User: How does a small helical binder grip a surface where greasy side chains lie among charged and polar ones? The target is a YpoC-like domain-containing protein from Sporolactobacillus, and the binder has 71 residues.

Target sequence: MLEVPAAFCFPPFYRKQDQITFSDIVMAGTELPFFYDILFIEKPSALSSWPWEQSPQEFNNNCSDRRSEIAEAFRKRDRKRAGKPMIQSLALFIDLAIWSSGKPVETLSPSHLMAKIKSLPYAPLNIEGRLSYIIKQPDHYLSFIQLNQLEEELKKKLAVYFSKKKE

Starting binder: MSEEEKRKENRRILRRLFEEFKENIKDFPEEEKEELRKEFKKDLREFMELNDFFTEEDYELFDELFDELDE

Predicted complex (target, then binder):
């Protein structure tokens, strides 16, 4: 059981005094928003190597693709059903962006989070406005389409960024 | 990125949002399409108004795309 740090208690992800219960770290890491970031704060010795020290892109590729589930929820006009997988996908996007700098997510405070993501050399165009909308309205169809586009843009920019770094 | 390149990319992003919306709803019953169009238009307009990176040209494109969708 983990207490969710105050730094992560921001909508739509967690509320004050939320707790995380889990039996399997790998399962929890793919299902619970920011699980590895929270685990690192609460139990830094739980793992000897972390996703941001290994391969954030490989970790992201190995996570469940929730796009079909979300698309089906919107096809049925069931926004409630779309909400949870959208929040999961949104958290994975933020983790990918920040983990790719070699560091965990430290806070979900809107001003600090956006300042951090904007500063990344591979940030998608207009990321602050686009991501802020999704965070505020994760169960809206526009947010689903925007997140899909941002994921594509981020992965493309990361590929270019790291190919230049390896040369 | 130059300002011209940013403007072109913003228009491309706006067009892609419309194209994906149109493709995703093409097989829906007409009653549901109408409700989805109204919601999408409202949400997209609100998104554009909350941000200062859209130009008058982008608002003109928004109007054109919804006029086409309603025809």
């Amino acid at each position: 059981m983990l207490e969710v740090p105050a730094a992560f208690c921001f909508p739509p992800f967690y509320r004050k005094q939320d707790q995380i219960t889990f039996s399997d770290i790998v399962m929890a890491g793919t299902e619970l928003p920011f699980f590895y970031d929270i685990l690192f704060i609460e139990k830094p010795s739980a793992l000897s190597s972390w996703p941001w020290e290994q391969s954030p892109q490989e970790f992201n590729n190995n996570c469940s693709d929730r796009r079909s589930e979300i698309a089906e929820a919107f096809r049925k006009r069931d926004r409630k059903r779309a909400g949870k997988p959208m929040i999961q996908s949104l958290a994975l996007f933020i983790d990918l962006a920040i983990w790719s700098s070699g560091k965990p997510v430290e806070t979900l405070s809107p001003s600090h989070l956006m300042a951090k993501i904007k500063s990344l050399p591979y940030a998608p165009l207009n990321i602050e406005g686009r991501l802020s909308y999704i965070i505020k309205q994760p169960d809206h169809y526009l947010s689903f389409i925007q997140l899909n586009q941002l994921e594509e843009e981020l992965k493309k920019k990361l590929a270019v960024y790291f190919s230049k770094k390896k040369e | 990125m130059s300002e011209e390149e940013k403007r072109k990319e913003n228009r491309r992003i706006l067009r892609r949002l419309f194209e994906e919306f149109k493709e995703n709803i093409k097989d829906f019953p007409e009653e549901e399409k109408e409700e989805l169009r109204k919601e999408f238009k409202k949400d997209l307009r609100e998104f554009m108004e909350l941000n200062d990176f859209f130009t008058e040209e982008d608002y003109e494109l928004f109007d054109e795309l919804f006029d086409e969708l309603d025809e």

Expert: It has to cover the nonpolar groups while leaving polar ones with partners or access to water. All structures here are models, so every effect on binding is computed rather than measured. Each step makes a substitution in the incumbent, the best binder so far, and is judged against it.

User: In the binder's first helix, E9 rests on target L125, near the like charge of target E153. What does E9D do?

Expert: It is predicted to impair binding. Aspartate still touches target L125 and escapes the nearby charge, but its weaker helix preference may outweigh that relief.

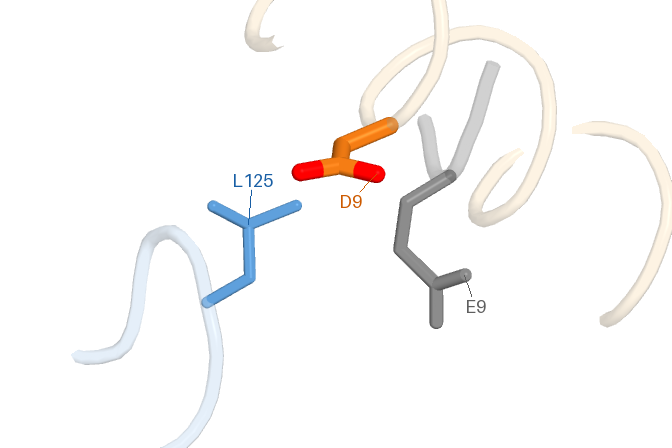
E9D beside target L125, with the old side chain gray, the new one orange and target residues blue. Each close-up shows one of several predicted models, with close polar atoms joined by dashes; the text counts only contacts that most of the models share.

User: Binder E35, in the second helix, forms a salt bridge with target R77. What about E35K?

Expert: The reversal is predicted to be tolerated. Lysine hardly reaches target R77, which suggests that the bridge contributes little.

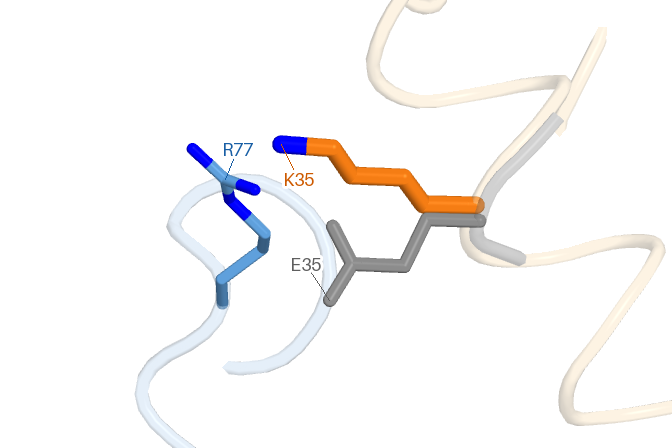
E35K with target R77.

User: And E35L, replacing that bridging glutamate with a nonpolar residue?

Expert: Predicted affinity is about unchanged. Leucine lies against target R77, apparently serving as well as the charge pair. E35 stays.

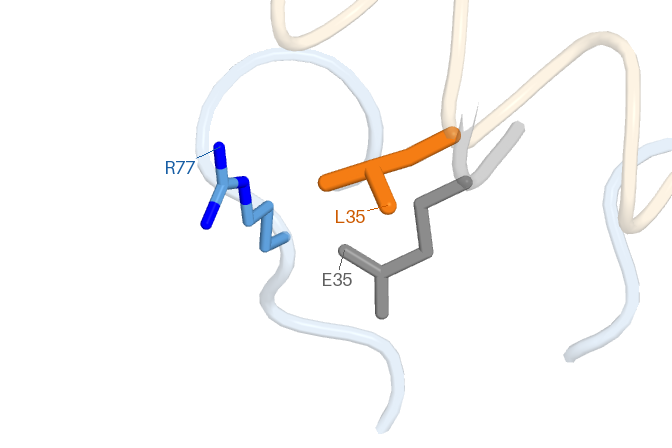
E35L with target R77.

User: Binder F53 sits in a loop, against target N126. How does F53R fare?

Expert: It is a poorer predicted binder. Arginine touches and hydrogen-bonds to target N126, but binder N10 loses its own bond to that residue. A flexible, charged chain probably covers this spot less well than a ring.

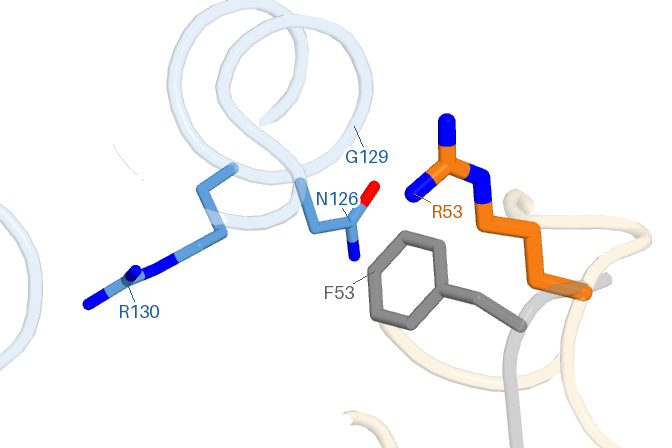
F53R with target N126, G129 and R130.

User: Binder N24, in the first helix, touches target Y141 and hydrogen-bonds to it. What happens with N24A?

Expert: This is predicted to be advantageous, and the A24 design becomes the incumbent. Alanine keeps the contact with target Y141 without the bond, while binder F28 gains contact with target R77. Alanine suits a helix better, and the amide may not have repaid the cost of shedding water.

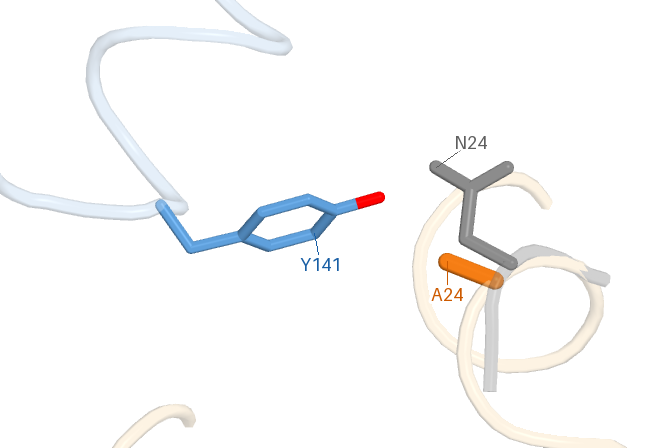
N24A with target Y141.

User: Binder K6 leans on target L125 from the first helix. What does K6Y bring?

Expert: Predicted binding stays about level, so K6 remains. Tyrosine touches target L125 and N126 and hydrogen-bonds to the latter, but binder F28 leaves target R77. Added contacts need not yield a net gain.

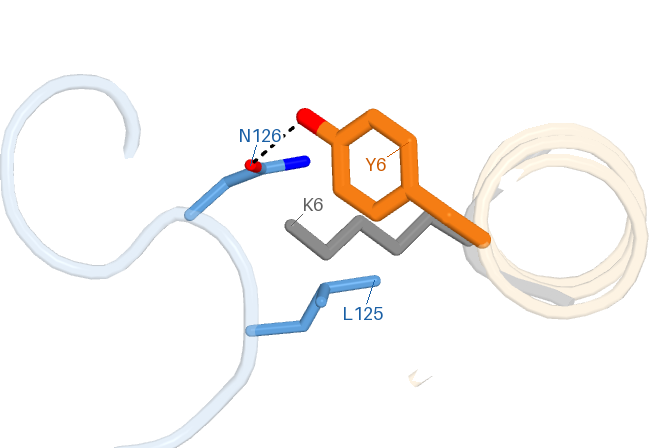
K6Y with target L125 and N126.

User: In the second helix, binder L36 lies against target R77. What about L36Y?

Expert: Predicted affinity decreases. Tyrosine keeps that contact and hydrogen-bonds to the backbone of target F74, yet binder F28 loses touch with target R77. The larger ring may crowd its neighbors.

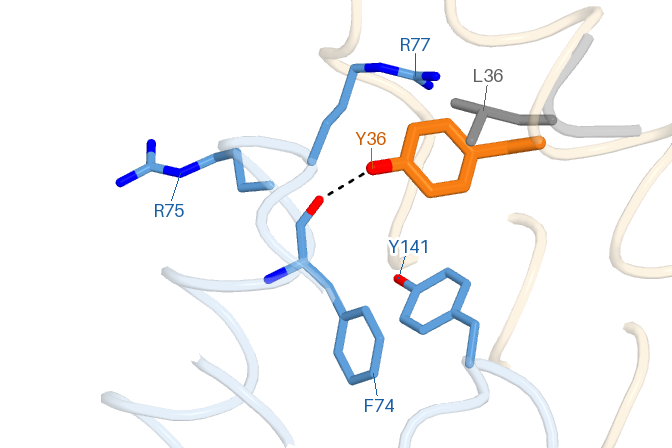
L36Y with target F74, R75, R77 and Y141.

User: Binder A24 touches target Y141. How does A24Y compare?

Expert: It is predicted to improve binding, and the Y24 design is the new incumbent. The ring rests against target F74 and Y141, with a hydrogen bond to the F74 backbone. Tyrosine seems to have the reach and shape to join both aromatic residues while satisfying its hydroxyl.

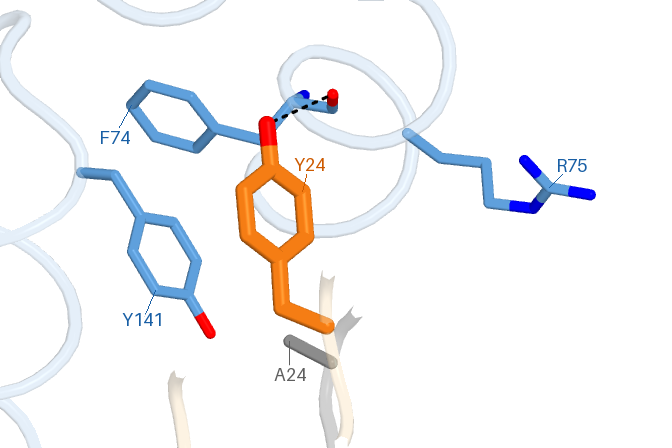
A24Y with target F74, R75 and Y141.

User: Binder F21, one helical turn earlier, also meets target Y141. What does F21I do?

Expert: That substitution is predicted to be damaging. Isoleucine loses target Y141 and only grazes L142 and I145, and binder F40 also loses contact with those last two. The phenyl ring probably both covers the target and supports the binder's neighboring side chains.

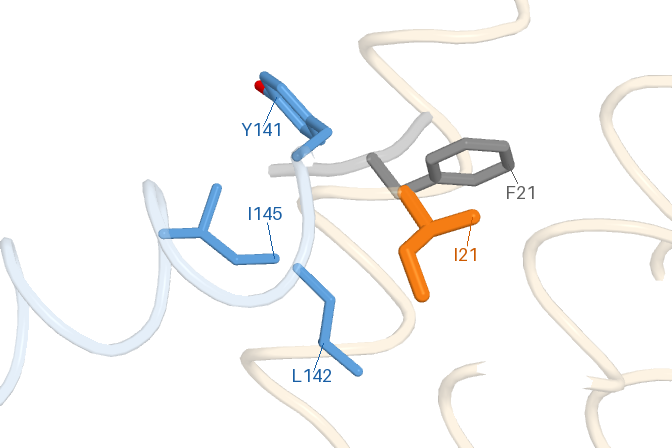
F21I with target Y141, L142 and I145.

User: Binder K22, in the first helix, has no lasting target contact. And K22R?

Expert: It is predicted to be neutral. Arginine keeps the charge and likewise finds no steady partner on the target. K22 stays.

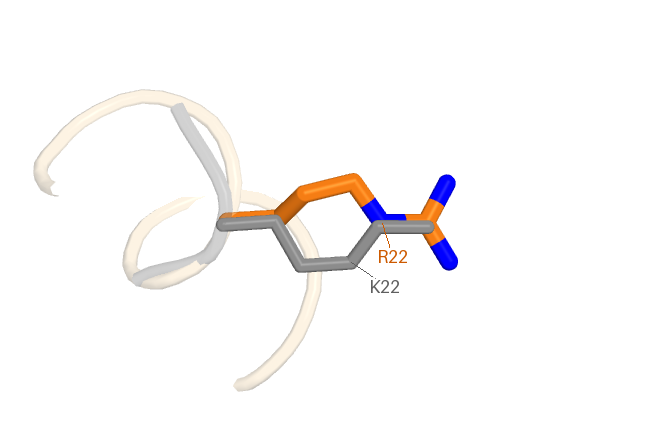
K22R, with no target residue close enough to draw.

User: Binder D58, in the third helix, also lacks steady contact with the target. What about D58A?

Expert: The variant is a poorer predicted binder. Alanine makes no steady contact either, and scattered gains and losses elsewhere do not explain the result. An effect on the binder's fold or overall charge is possible.

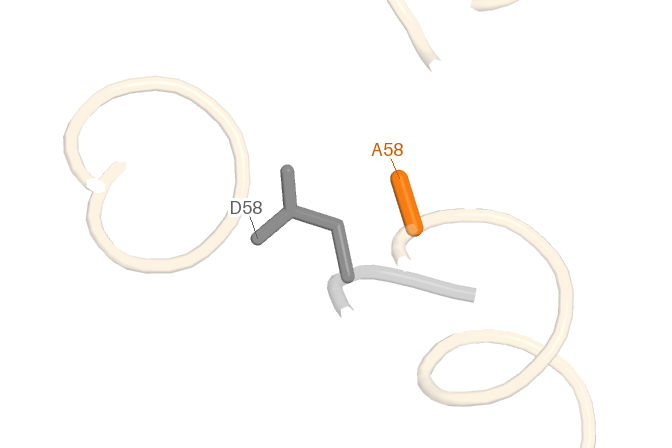
D58A, with no target residue close enough to draw.

User: Binder E46, in the second helix, has no regular target partner. How does E46I fare?

Expert: Predicted affinity barely moves, and E46 is kept. Isoleucine does not settle on the target, so its nonpolar surface presumably has nothing there to bury against.

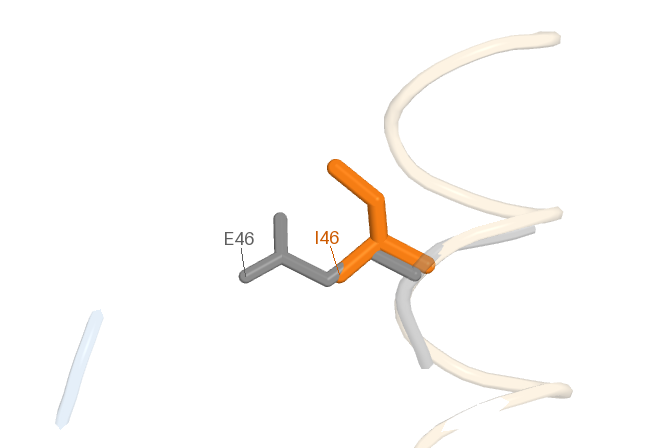
E46I, with no target residue close enough to draw.

User: Back at binder E35 and its salt bridge with target R77, what does E35I do?

Expert: It is predicted to be tolerated, leaving the incumbent in place. Isoleucine only brushes target R77, and binder E32 loses its bridge to that arginine too. With the lysine and leucine results, this suggests that charge pairing here is dispensable.

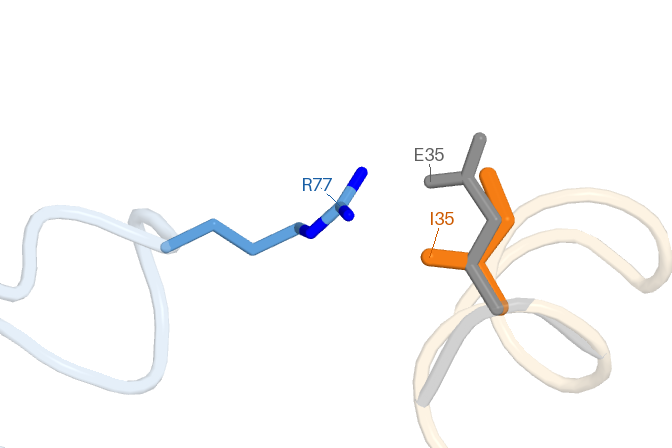
E35I with target R77.

User: Binder L17, in the first helix, nestles against target L142, I145 and Q146. What about L17I?

Expert: Predicted binding is much the same, so L17 remains. Isoleucine loses target Q146 but keeps L142 and I145, implying that covering the nonpolar pair matters more than exact shape.

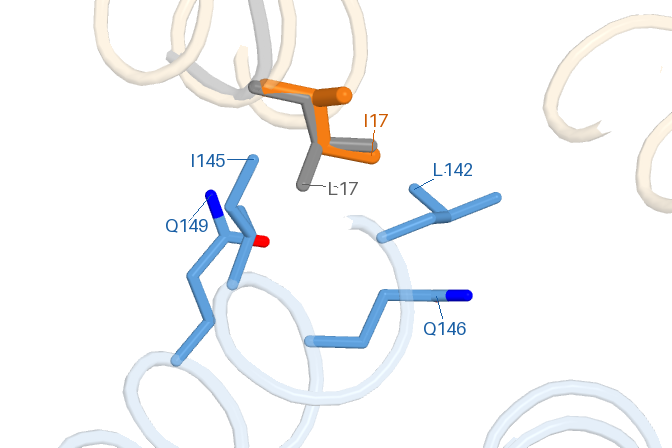
L17I with target L142, I145, Q146 and Q149.

User: From the second helix, binder D43 hydrogen-bonds to target H140 and touches both it and L142. What happens with D43Y?

Expert: Binding is predicted to weaken. Tyrosine still lies against target H140 but loses the bond and the L142 contact. A short carboxylate probably fits beside the histidine better than a bulky ring.

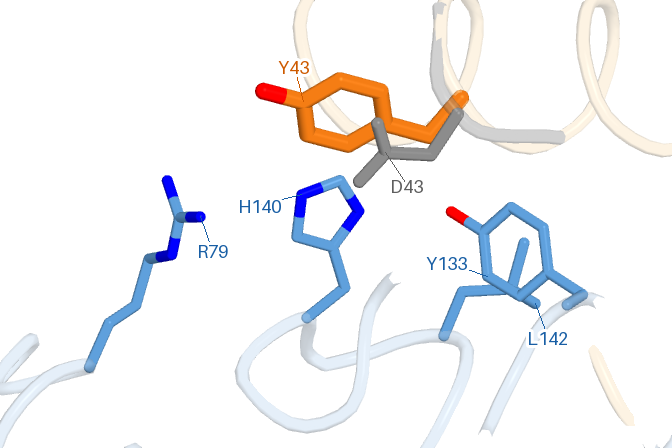
D43Y with target R79, Y133, H140 and L142.

User: Binder F53 still rests on target N126. How does F53N compare?

Expert: Predicted affinity falls. Asparagine hydrogen-bonds to target N126 but gives up the packing. As with arginine, a polar bond seems a poor exchange for the ring.

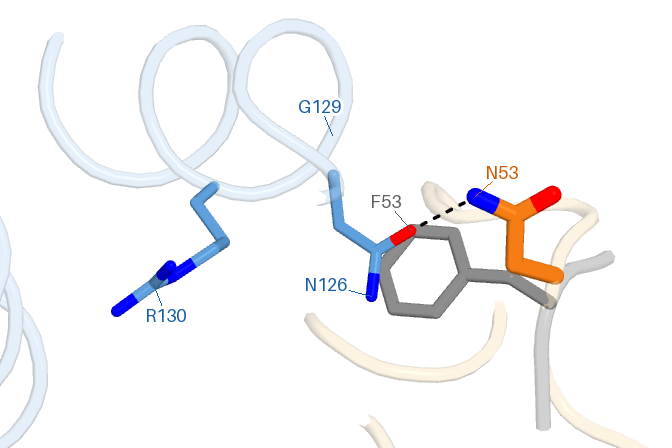
F53N with target N126, G129 and R130.

User: What about L36I, where the binder's leucine touches target R77?

Expert: This is predicted to be tolerated, with no gain, so L36 stays. Isoleucine preserves the contact, probably because it is close to leucine in size, unlike tyrosine.

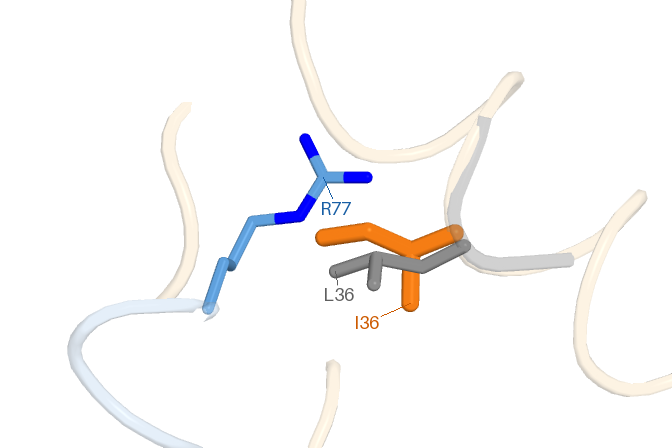
L36I with target R77.

User: And F53W, in place of the binder's phenyl ring on target N126?

Expert: Predicted affinity holds steady, and F53 is retained. Tryptophan also lies against target N126. Together with the polar variants, this points to a preference for an aromatic face, with no reward for extra size.

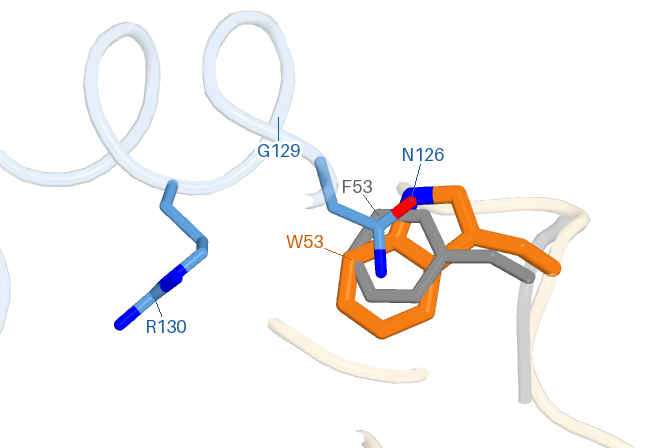
F53W with target N126, G129 and R130.

User: Binder Y24 touches target F74 and Y141 and bonds to the F74 backbone. What does Y24I do?

Expert: It is predicted to impair binding severely. Isoleucine touches target Y141, F144 and I145 but loses both the packing and the bond with F74. Nonpolar bulk evidently cannot replace tyrosine's reach, and a beta-branched residue may also sit poorly in this helix.

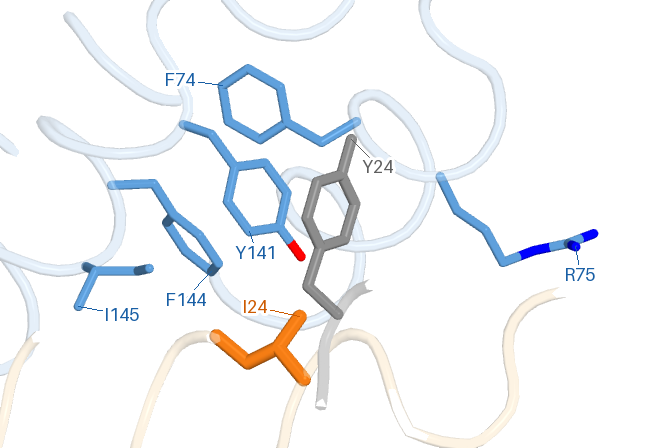
Y24I with target F74, R75, Y141, F144 and I145.

User: Which design comes out best?

Expert: The one carrying N24Y alone, reached by way of alanine. It is a far better predicted binder than the start, and its interface is modeled with confidence.

Final binder: MSEEEKRKENRRILRRLFEEFKEYIKDFPEEEKEELRKEFKKDLREFMELNDFFTEEDYELFDELFDELDE

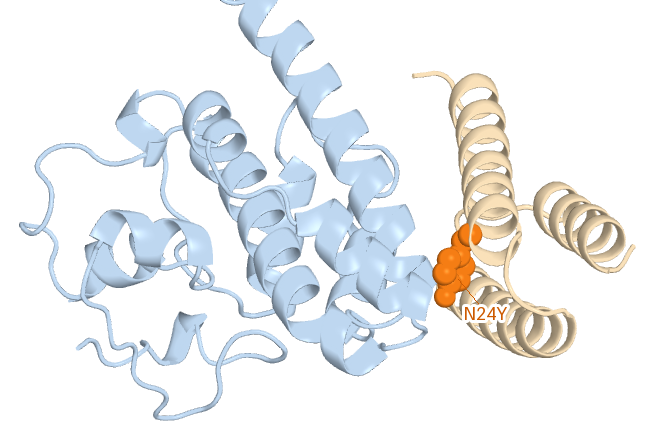
The final complex, with the target pale blue, the binder pale orange and the side chain that differs from the start as orange spheres.

User: So what does this target want from a binder?

Expert: The predictions favor aromatic residues in particular places: tyrosine at binder position 24, spanning target F74 and Y141 and bonding to the F74 backbone; phenylalanine at 21, against target Y141; and phenylalanine or tryptophan at 53, over target N126. They also favor keeping binder D43 beside target H140, along with E9 and, for unclear reasons, D58.

Leucine or isoleucine serves at binder position 17, on target L142 and I145, and at 36, by target R77. Binder F40, L44 and F47 add nonpolar contact in the model, though no step tests them. Binder position 35 accepts either charge or a nonpolar side chain.

The predictions argue against isoleucine at binder positions 21 and 24, tyrosine at 36 and 43, and polar replacements at 53. A new hydrogen bond is not enough by itself: the favored tyrosine makes its bond while also fitting against the target's aromatic side chains.